Reading the interface between a minibinder and a Romboutsia regulator

A helical leucine next to an aspartate is the most distinctive residue of this site, placing greasy surface directly beside negative charge. It belongs to the target, a helix-turn-helix transcriptional regulator from Romboutsia, of which the sequence here may be one domain.

Target sequence: LCNCKNGKKNKNSINKISIRGKEMELRELKAKRILNGLTQEQLAKKIGINTKSYNMKENGKIRFSLDEAAKVSEVLKLSLNEVNNIFLQIKLPKGNKFRR

Starting minibinder, 83 residues: MSAEERRAEFRRAIRLLRDYVLAKGHEELARHFDRIARSAETEEEFESGFDFADLAIRLAFPEGREEVLRRLRRFREEFYANQ

Here is the predicted structure of the unmutated complex.
């Protein structure tokens, strides 16, 4: 199993296709890759980018493009909810009024 | 343009896509679009919503997705053309 992060701010604040301030989105991607039995090298090859690029993207150092996110989602067979949690983080149910 | 007008414009675009994909038989996707249309309130959330729609169409339509993606991208272009 992959080593889980802890308290590291390896997330880049500029992530175009994912508006997130939480490290656990990248952790979920890593977990899904491992559950699918793929190394970073194998997944990078499947989506057509080099391993170093994939490593930097999975670690939040640079952004996935929409095309890359789509290919990753197809390879890992992600549900639409998982795609949102990992790449996009559309807030639920923050869209309706929130009392205080 | 006010924040409320921006939100209403976003909702209209996403709901048109919802109706289109529903007519094509994609009920679960239509429900996701409806949820997004109701929940997005900020420019970041509008951008994420359009990104989600793009990804979701690619994943849900193994065939014929080009037409739906064209519609989405036209709505997105129009939404941002008034900035």
């Amino acid at each position: 199993l992959c080593n889980c992060k802890n308290g590291k701010k390896n997330k880049n604040s500029i992530n175009k296709i994912s508006i997130r301030g939480k490290e656990m989105e990248l952790r979920e991607l890593k977990a899904k890759r491992i559950l699918n039995g793929l190394t970073q090298e194998q997944l990078a090859k499947k989506i057509g980018i080099n391993t170093k690029s994939y490593n930097m993207k999975e670690n939040g150092k640079i952004r996935f493009s929409l095309d890359e996110a789509a290919k990753v989602s197809e390879v890992l067979k992600l549900s639409l909810n998982e795609v949102n949690n990992i790449f996009l983080q559309i807030k639920l149910p923050k869209g309706n009024k929130f009392r205080r | 343009m006010s924040a409320e007008e921006r939100r209403a414009e976003f909702r209209r675009a996403i709901r048109l896509l919802r109706d289109y994909v529903l007519a094509k038989g994609h009920e679960e996707l239509a429900r996701h679009f409806d949820r997004i249309a109701r929940s997005a309130e900020t420019e970041e959330e509008f951008e994420s919503g359009f990104d989600f729609a793009d990804l979701a169409i690619r994943l849900a339509f193994p065939e014929g997705r080009e037409e739906v993606l064209r519609r989405l991208r036209r709505f997105r272009e129009e939404f941002y053309a008034n900035q």

Every structure here is computed, and every effect comes from comparing modelled interfaces rather than from measurement.

At the start, binder helix 3 lays Phe52 and Leu55 across a patch that includes target Leu66, Leu80 and Leu88. Binder Arg58 and Arg65 form salt bridges with target Asp67 and Glu74, respectively. All swaps are in the binder, and each mutant is built on and compared with the baseline, the best design so far.

1. Problem: What does p.Phe52Leu + p.Arg58Met do in helix 3? Solution: The predicted effect is negative, and the baseline stays. The smaller Leu52 no longer reaches target Leu80, and uncharged Met58 cannot pair with target Asp67. The binder shifts, also losing its Arg65 salt bridge. Either swap could be responsible.

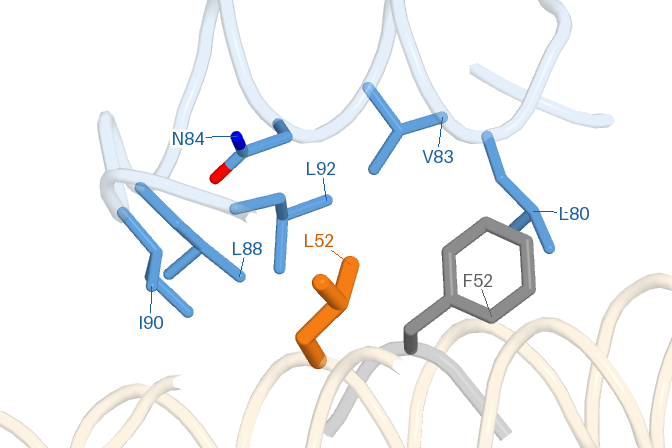
Swap p.Phe52Leu near target Leu80, Leu88 and Ile90, with the old side chain gray, the new one orange and target residues blue. Each close-up shows one of several predicted models, with close polar atoms joined by dashes; only those that persist from model to model count as bonds in the text.

2. Problem: How does p.Arg35His + p.Glu44Ala, in helices 2 and 3, fare? Solution: Its predicted effect is positive, making it the baseline. Arg35 lay against target Leu92; in a shifted pose, His35 keeps that contact, adds target Pro93 and hydrogen-bonds to the backbone of target Lys91. The compact ring plausibly suits this loop. Position 44 has no steady contact, though neither swap is tested alone.

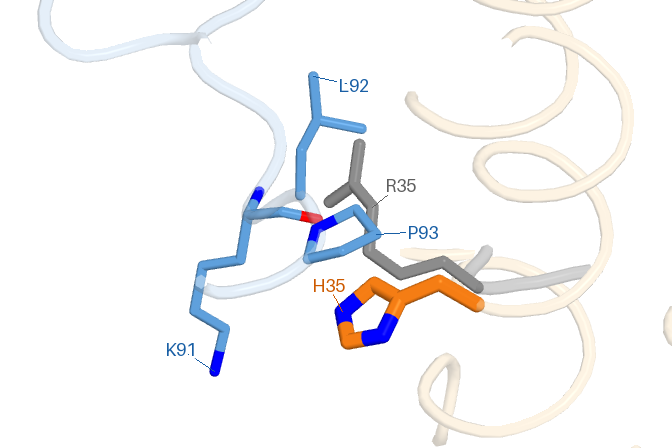
Swap p.Arg35His beside target Lys91, Leu92 and Pro93, with the old binder laid onto the new pose.

3. Problem: What follows from p.His32Asp + p.Ala44Glu + p.Ala60Glu + p.Glu63Lys? Solution: The predicted effect is positive, and all four swaps enter the baseline. In helix 2, Asp32 keeps the histidine's contact with target Leu92, gives up Pro93 and forms a salt bridge with target Arg99. Glu60 only grazes target Leu80, while restored Glu44 and loop residue Lys63 have no steady partners. Charge pairing may help, but credit cannot be assigned.

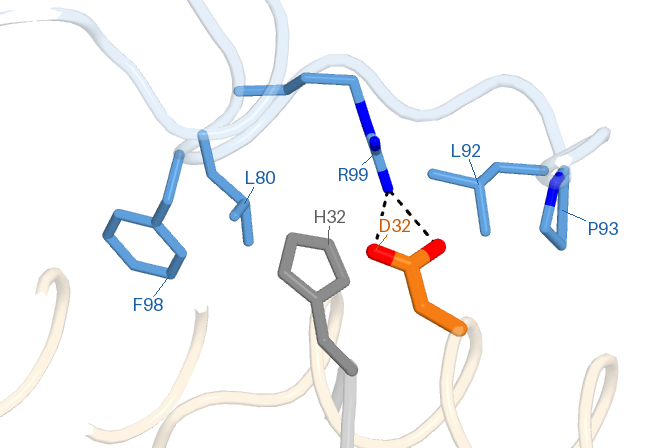
Swap p.His32Asp with target Leu92, Pro93 and Arg99.

4. Problem: What comes of p.Glu9Leu + p.Asp54Glu, in helices 1 and 3? Solution: The predicted effect is neutral, so neither is kept. The longer Glu54 retains target Leu66 and also reaches target Ile14, while position 9 stays off the interface. An added contact need not improve a design.

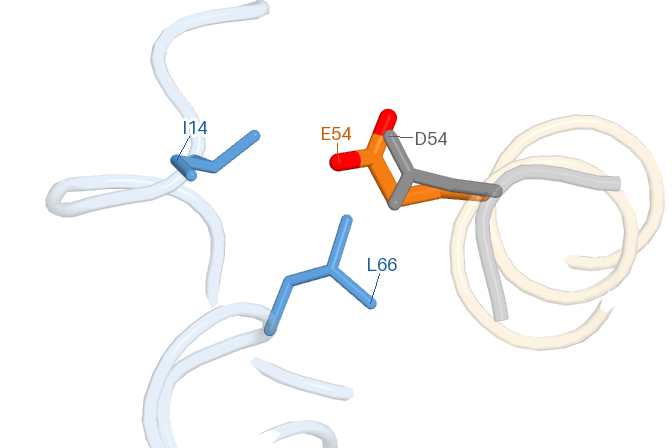
Swap p.Asp54Glu with target Ile14 and Leu66.

5. Problem: How does p.Leu29Phe + p.Asp54Glu + p.Leu55Glu + p.Arg76Gln compare? Solution: A strongly negative predicted effect rules it out. The mutant cannot be placed reliably, so its contacts are unknown. Leu55 had nestled among target Leu66, Ala70 and Leu88, where burying a charge is probably costly, although the other swaps may contribute.

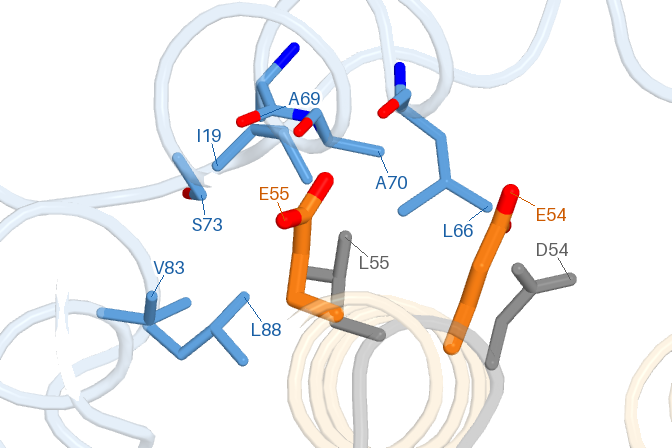
Swaps p.Leu55Glu + p.Asp54Glu laid onto the earlier pose, near target Leu66, Ala70 and Leu88.

6. Problem: What do the helix 4 charge reversals p.Glu67Arg + p.Arg74Glu do? Solution: The baseline stays, as the predicted effect is neutral. Neither position steadily touches the target before or after. The bridge from binder Asp32 to target Arg99 disappears, suggesting that it is not essential.

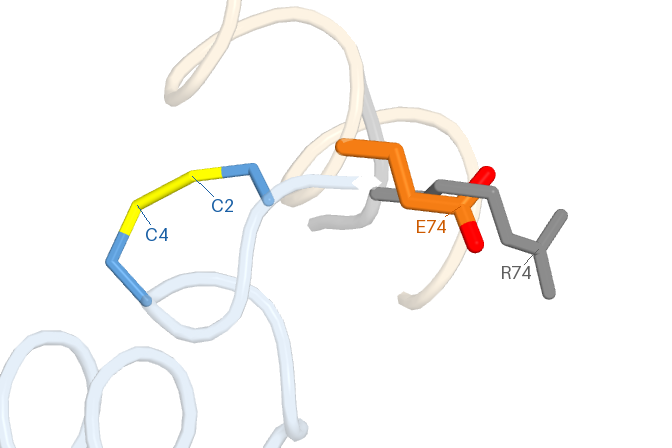
Swap p.Arg74Glu with target Cys2 and Cys4.

7. Problem: What results from p.Asp32Ala + p.Phe52Met + p.Arg58Trp + p.Arg76Phe? Solution: The predicted effect is strongly negative, and the mutant is dropped. No dependable pose emerges. The swaps remove Phe52's ring from its hydrophobic patch, along with the charges that paired with target Asp67, Glu74 and Arg99. These losses may compound.

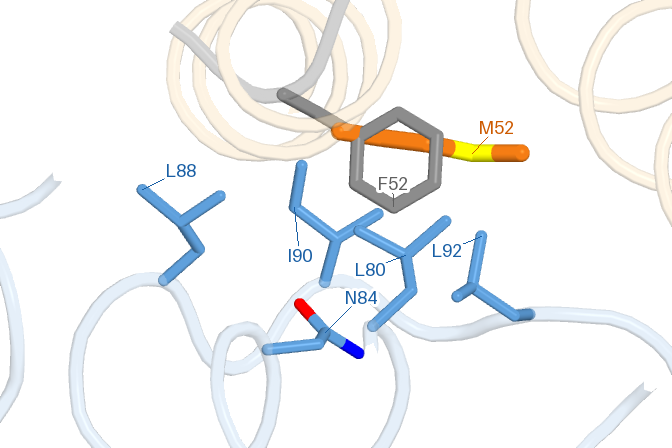
Swap p.Phe52Met laid onto the earlier pose, among target Leu80, Leu88, Ile90 and Leu92.

8. Problem: How does helix 3 respond to p.Ser48Ala + p.Phe52Leu + p.Asp54Glu + p.Ala56Leu? Solution: Here the predicted effect is strongly negative, and nothing is kept. The binder's placement becomes uncertain. Previously, Ser48 touched target Ile90, and both Phe52 and Ala56 met target Leu80. Shrinking position 52 while enlarging 56 may spoil that fit, even though both remain hydrophobic.

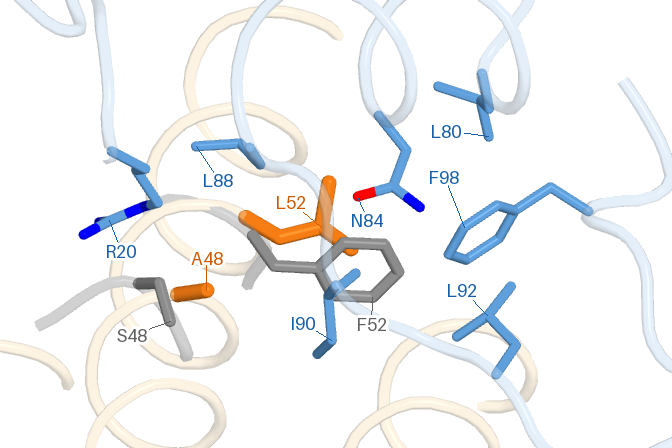
Swaps p.Phe52Leu + p.Ser48Ala with target Leu80, Leu88 and Ile90.

9. Problem: What happens with p.Glu45Leu + p.Asp54Glu, both in helix 3? Solution: This pair has a negative predicted effect and is set aside. Position 54 still touches target Leu66, and position 45 still lacks a steady partner, so local contacts do not explain it. The binder does shift, breaking Asp32's salt bridge and His35's hydrogen bond to the target loop.

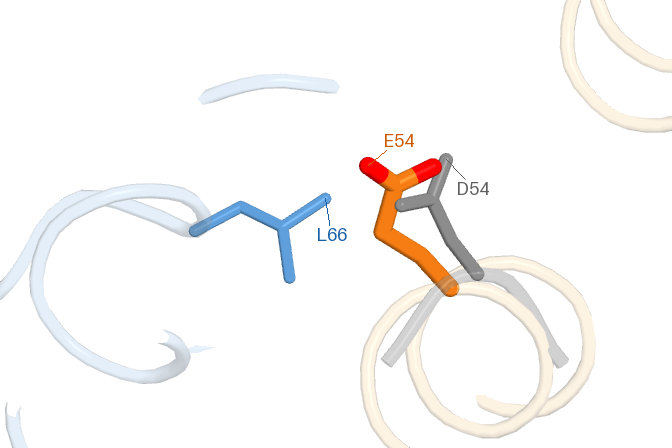
Swap p.Asp54Glu beside target Leu66, with the old binder laid onto the new pose.

10. Problem: What does p.Asp51Phe + p.Asp54Tyr + p.Arg58His + p.Arg74Ile bring? Solution: The predicted effect is strongly negative, leaving the baseline unchanged. Phe51 and Tyr54 keep their predecessors' contacts, and Phe51 adds target Leu88. However, His58 replaces salt bridges to target Asp67 and Glu74 with hydrogen bonds to Glu74 and the Ala70 backbone. The binder moves, and His35 loses its hydrogen bond. Extra hydrophobic contact apparently cannot compensate.

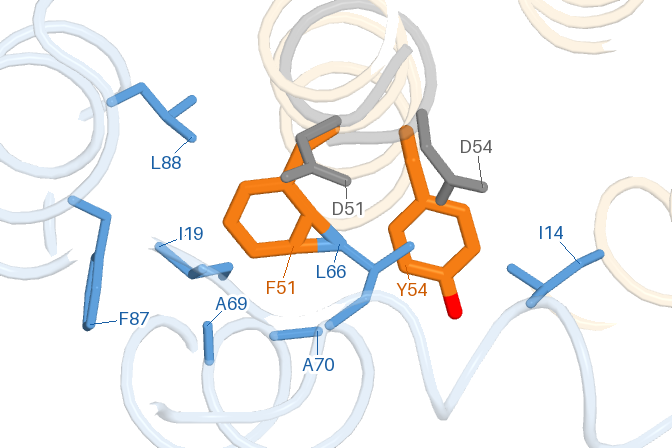
Swaps p.Asp51Phe + p.Asp54Tyr with target Ile19, Leu66 and Leu88.

11. Problem: How does p.Phe52Tyr + p.Asp54Glu fare in helix 3? Solution: Its predicted effect is neutral, and it is not carried forward. Tyr52 preserves the phenylalanine's hydrophobic contacts and adds target Asn84, while Glu54 stays on target Leu66. The patch seems to tolerate a hydroxyl when the ring is retained.

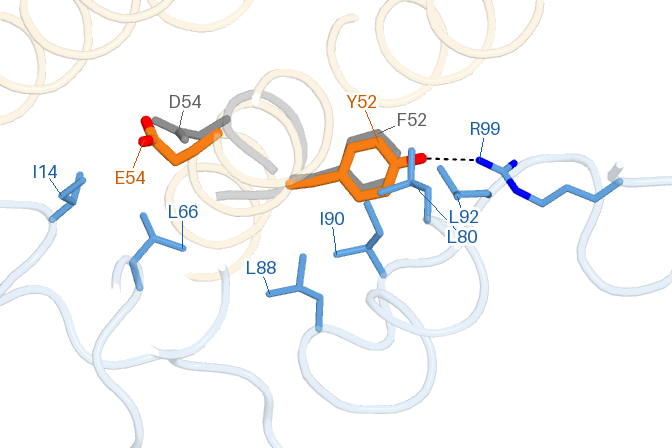
Swaps p.Phe52Tyr + p.Asp54Glu with target Leu66, Leu80, Leu88 and Leu92.

12. Problem: What follows from p.Asp32Met + p.Asp51Glu + p.Phe52Ile + p.Ala56Leu? Solution: The mutant is discarded, its predicted effect strongly negative. It has no trustworthy pose to inspect. Branched Ile52 may cover the patch less well than a flat ring, Leu56 may crowd target Leu80, and Met32 has no charge to offer target Arg99.

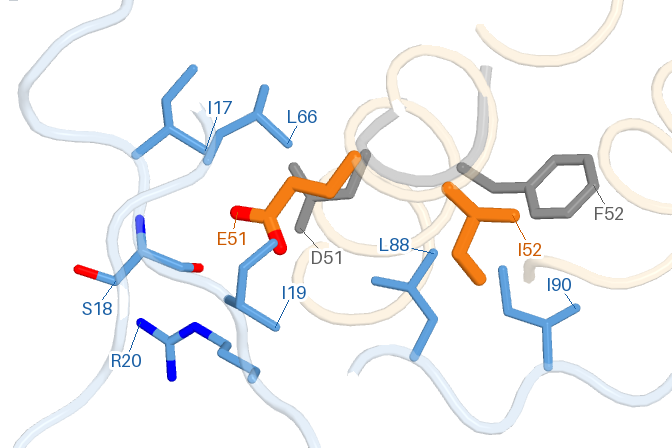
Swaps p.Phe52Ile + p.Asp51Glu laid onto the earlier pose, near target Ile19, Leu66, Leu88 and Ile90.

13. Problem: What comes of p.Gly25Ile + p.Asp51Glu + p.Arg65Glu + p.Arg76Lys? Solution: The predicted effect is strongly negative, and the baseline holds. Asp51 had touched target Ile19 and Leu66, and Arg76 target Ile17, but the mutant cannot be positioned with confidence. Glu65 might repel target Glu74, or replacing a flexible loop glycine might strain the binder; the contacts do not settle it.

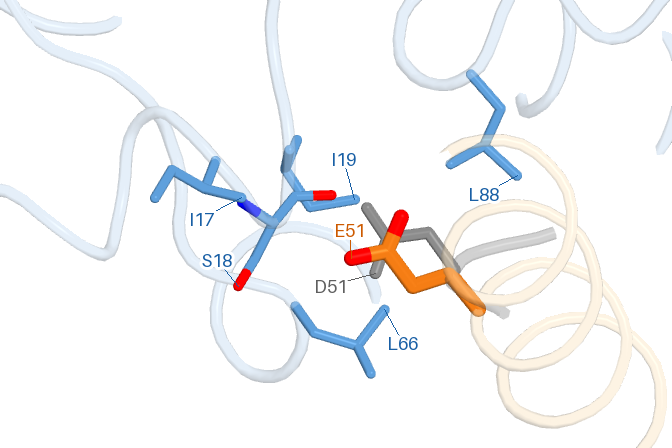
Swap p.Asp51Glu with target Ile17, Ile19 and Leu66.

14. Problem: What does p.Phe52Tyr + p.Arg58Leu do in helix 3? Solution: A negative predicted effect keeps it out of the baseline. Tyr52 again retains the ring's contacts and adds target Asn84. Leu58 still touches target Ala70 but forfeits the bridges to target Asp67 and Glu74. Since tyrosine is tolerated in mutant 11, losing the arginine is the likelier cause.

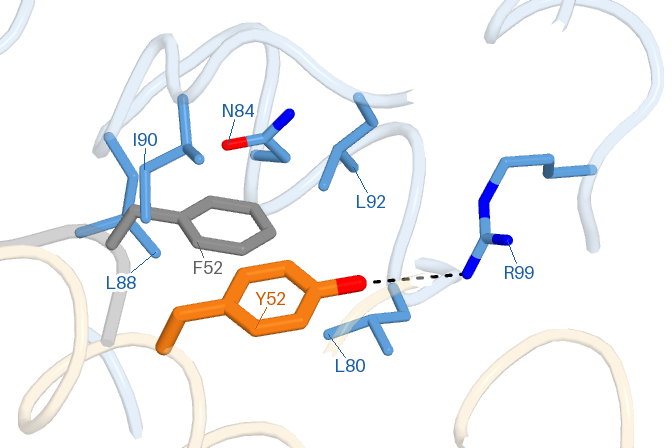
Swap p.Phe52Tyr with target Leu80, Asn84, Leu88 and Ile90.

15. Problem: How does p.Glu47Trp + p.Ala56Met + p.Arg74Met + p.Arg76Glu, in helices 3 and 4, compare? Solution: The predicted effect is negative, so the swaps are dropped. Met56 stays against target Leu80, Glu76 loses target Ile17, and binder positions 47 and 74 remain without steady partners. A shifted pose brings binder Arg31 near target Arg99, so repulsion may contribute.

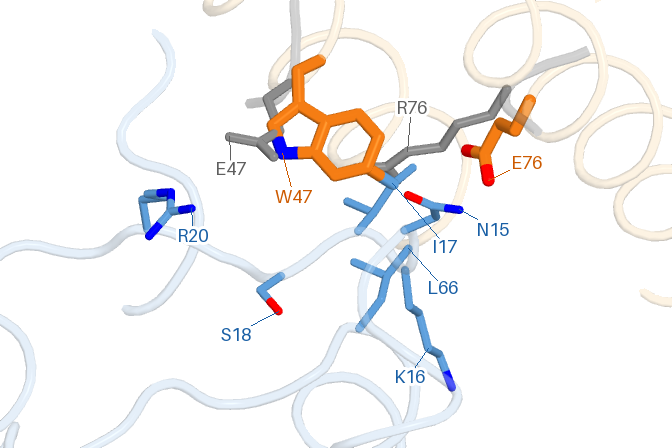
Swaps p.Glu47Trp + p.Arg76Glu with target Lys16, Ile17 and Arg20.

16. Problem: What results from p.Ser48Trp + p.Leu55Trp in helix 3? Solution: With a strongly negative predicted effect, neither swap is kept. Ser48 had rested on target Ile90, and Leu55 among target Leu66, Ala70 and Leu88. No reliable arrangement is found for the mutant, perhaps because tryptophan is too bulky at one or both positions.

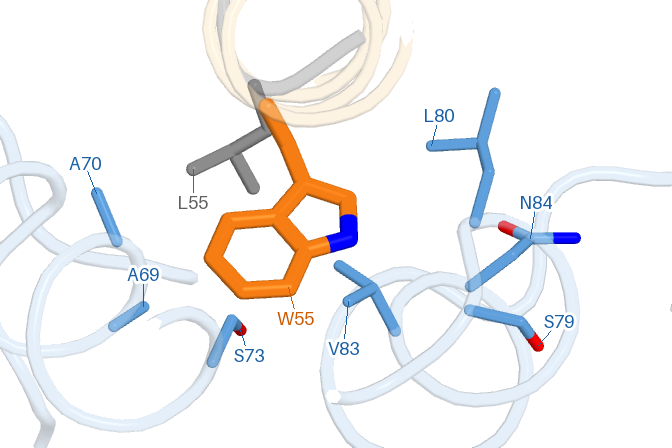
Swap p.Leu55Trp laid onto the earlier pose, near target Ala69, Ala70 and Val83.

17. Problem: What happens with p.Ser48Tyr + p.Asp51Leu + p.Phe52Trp + p.Ala56Leu in helix 3? Solution: The predicted effect is strongly negative, and the baseline stands. Tyr48 and Leu56 keep their partners, but Leu51 loses target Ile19, and Trp52 trades target Ile90 and Leu92 for Val83, Asn84 and Phe98. The pose shifts and His35's hydrogen bond breaks, suggesting that the added bulk disturbs the fit against the target loop.

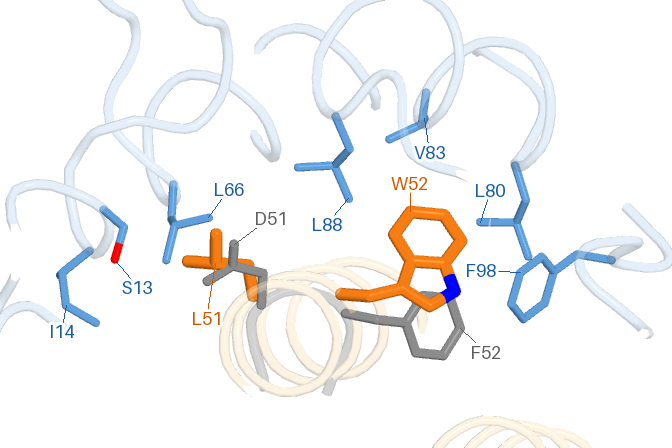
Swaps p.Phe52Trp + p.Asp51Leu near target Leu66, Leu80 and Phe98, with the old binder laid onto the new pose.

The best design overall is mutant 3, which differs from the start by p.His32Asp + p.Arg35His + p.Ala60Glu + p.Glu63Lys. Their combined predicted effect is strongly positive, and the interface is modelled with confidence.

Final sequence: MSAEERRAEFRRAIRLLRDYVLAKGHEELARDFDHIARSAETEEEFESGFDFADLAIRLEFPKGREEVLRRLRRFREEFYANQ

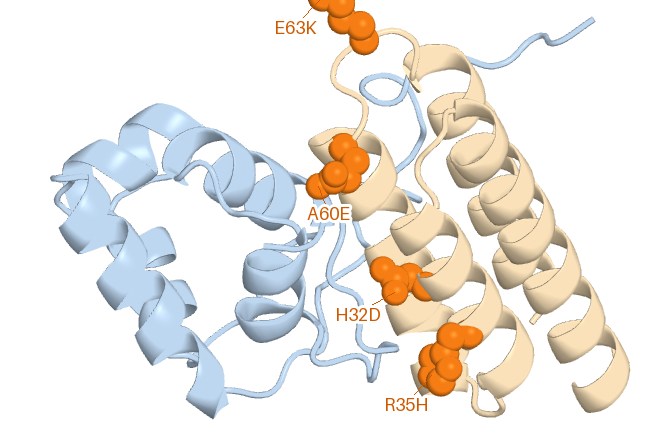
The whole final complex, with the target pale blue, the binder pale orange and side chains that differ from the start as orange spheres.

Against this target, the predictions favor a binder whose helix 3 fits the hydrophobic patch closely: phenylalanine or tyrosine at 52, leucine at 55 and, more tentatively, small residues at 48 and 56. Beside them, they favor Arg58 facing target Asp67 and Glu74, since every mutant replacing it fares worse. Asp51 is best retained, while position 54 appears to accept either acid. On helix 2, they favor His35 against the target's Lys91 to Pro93 loop, with Asp32 nearby, although its bridge to target Arg99 seems dispensable.

Because the swaps come in groups, these preferences are inferences. The predictions argue against charge at 55, nonaromatic side chains at 52, an uncharged residue at 58, and added bulk along the contact face of helix 3 that could pull helix 2 out of register with the target loop.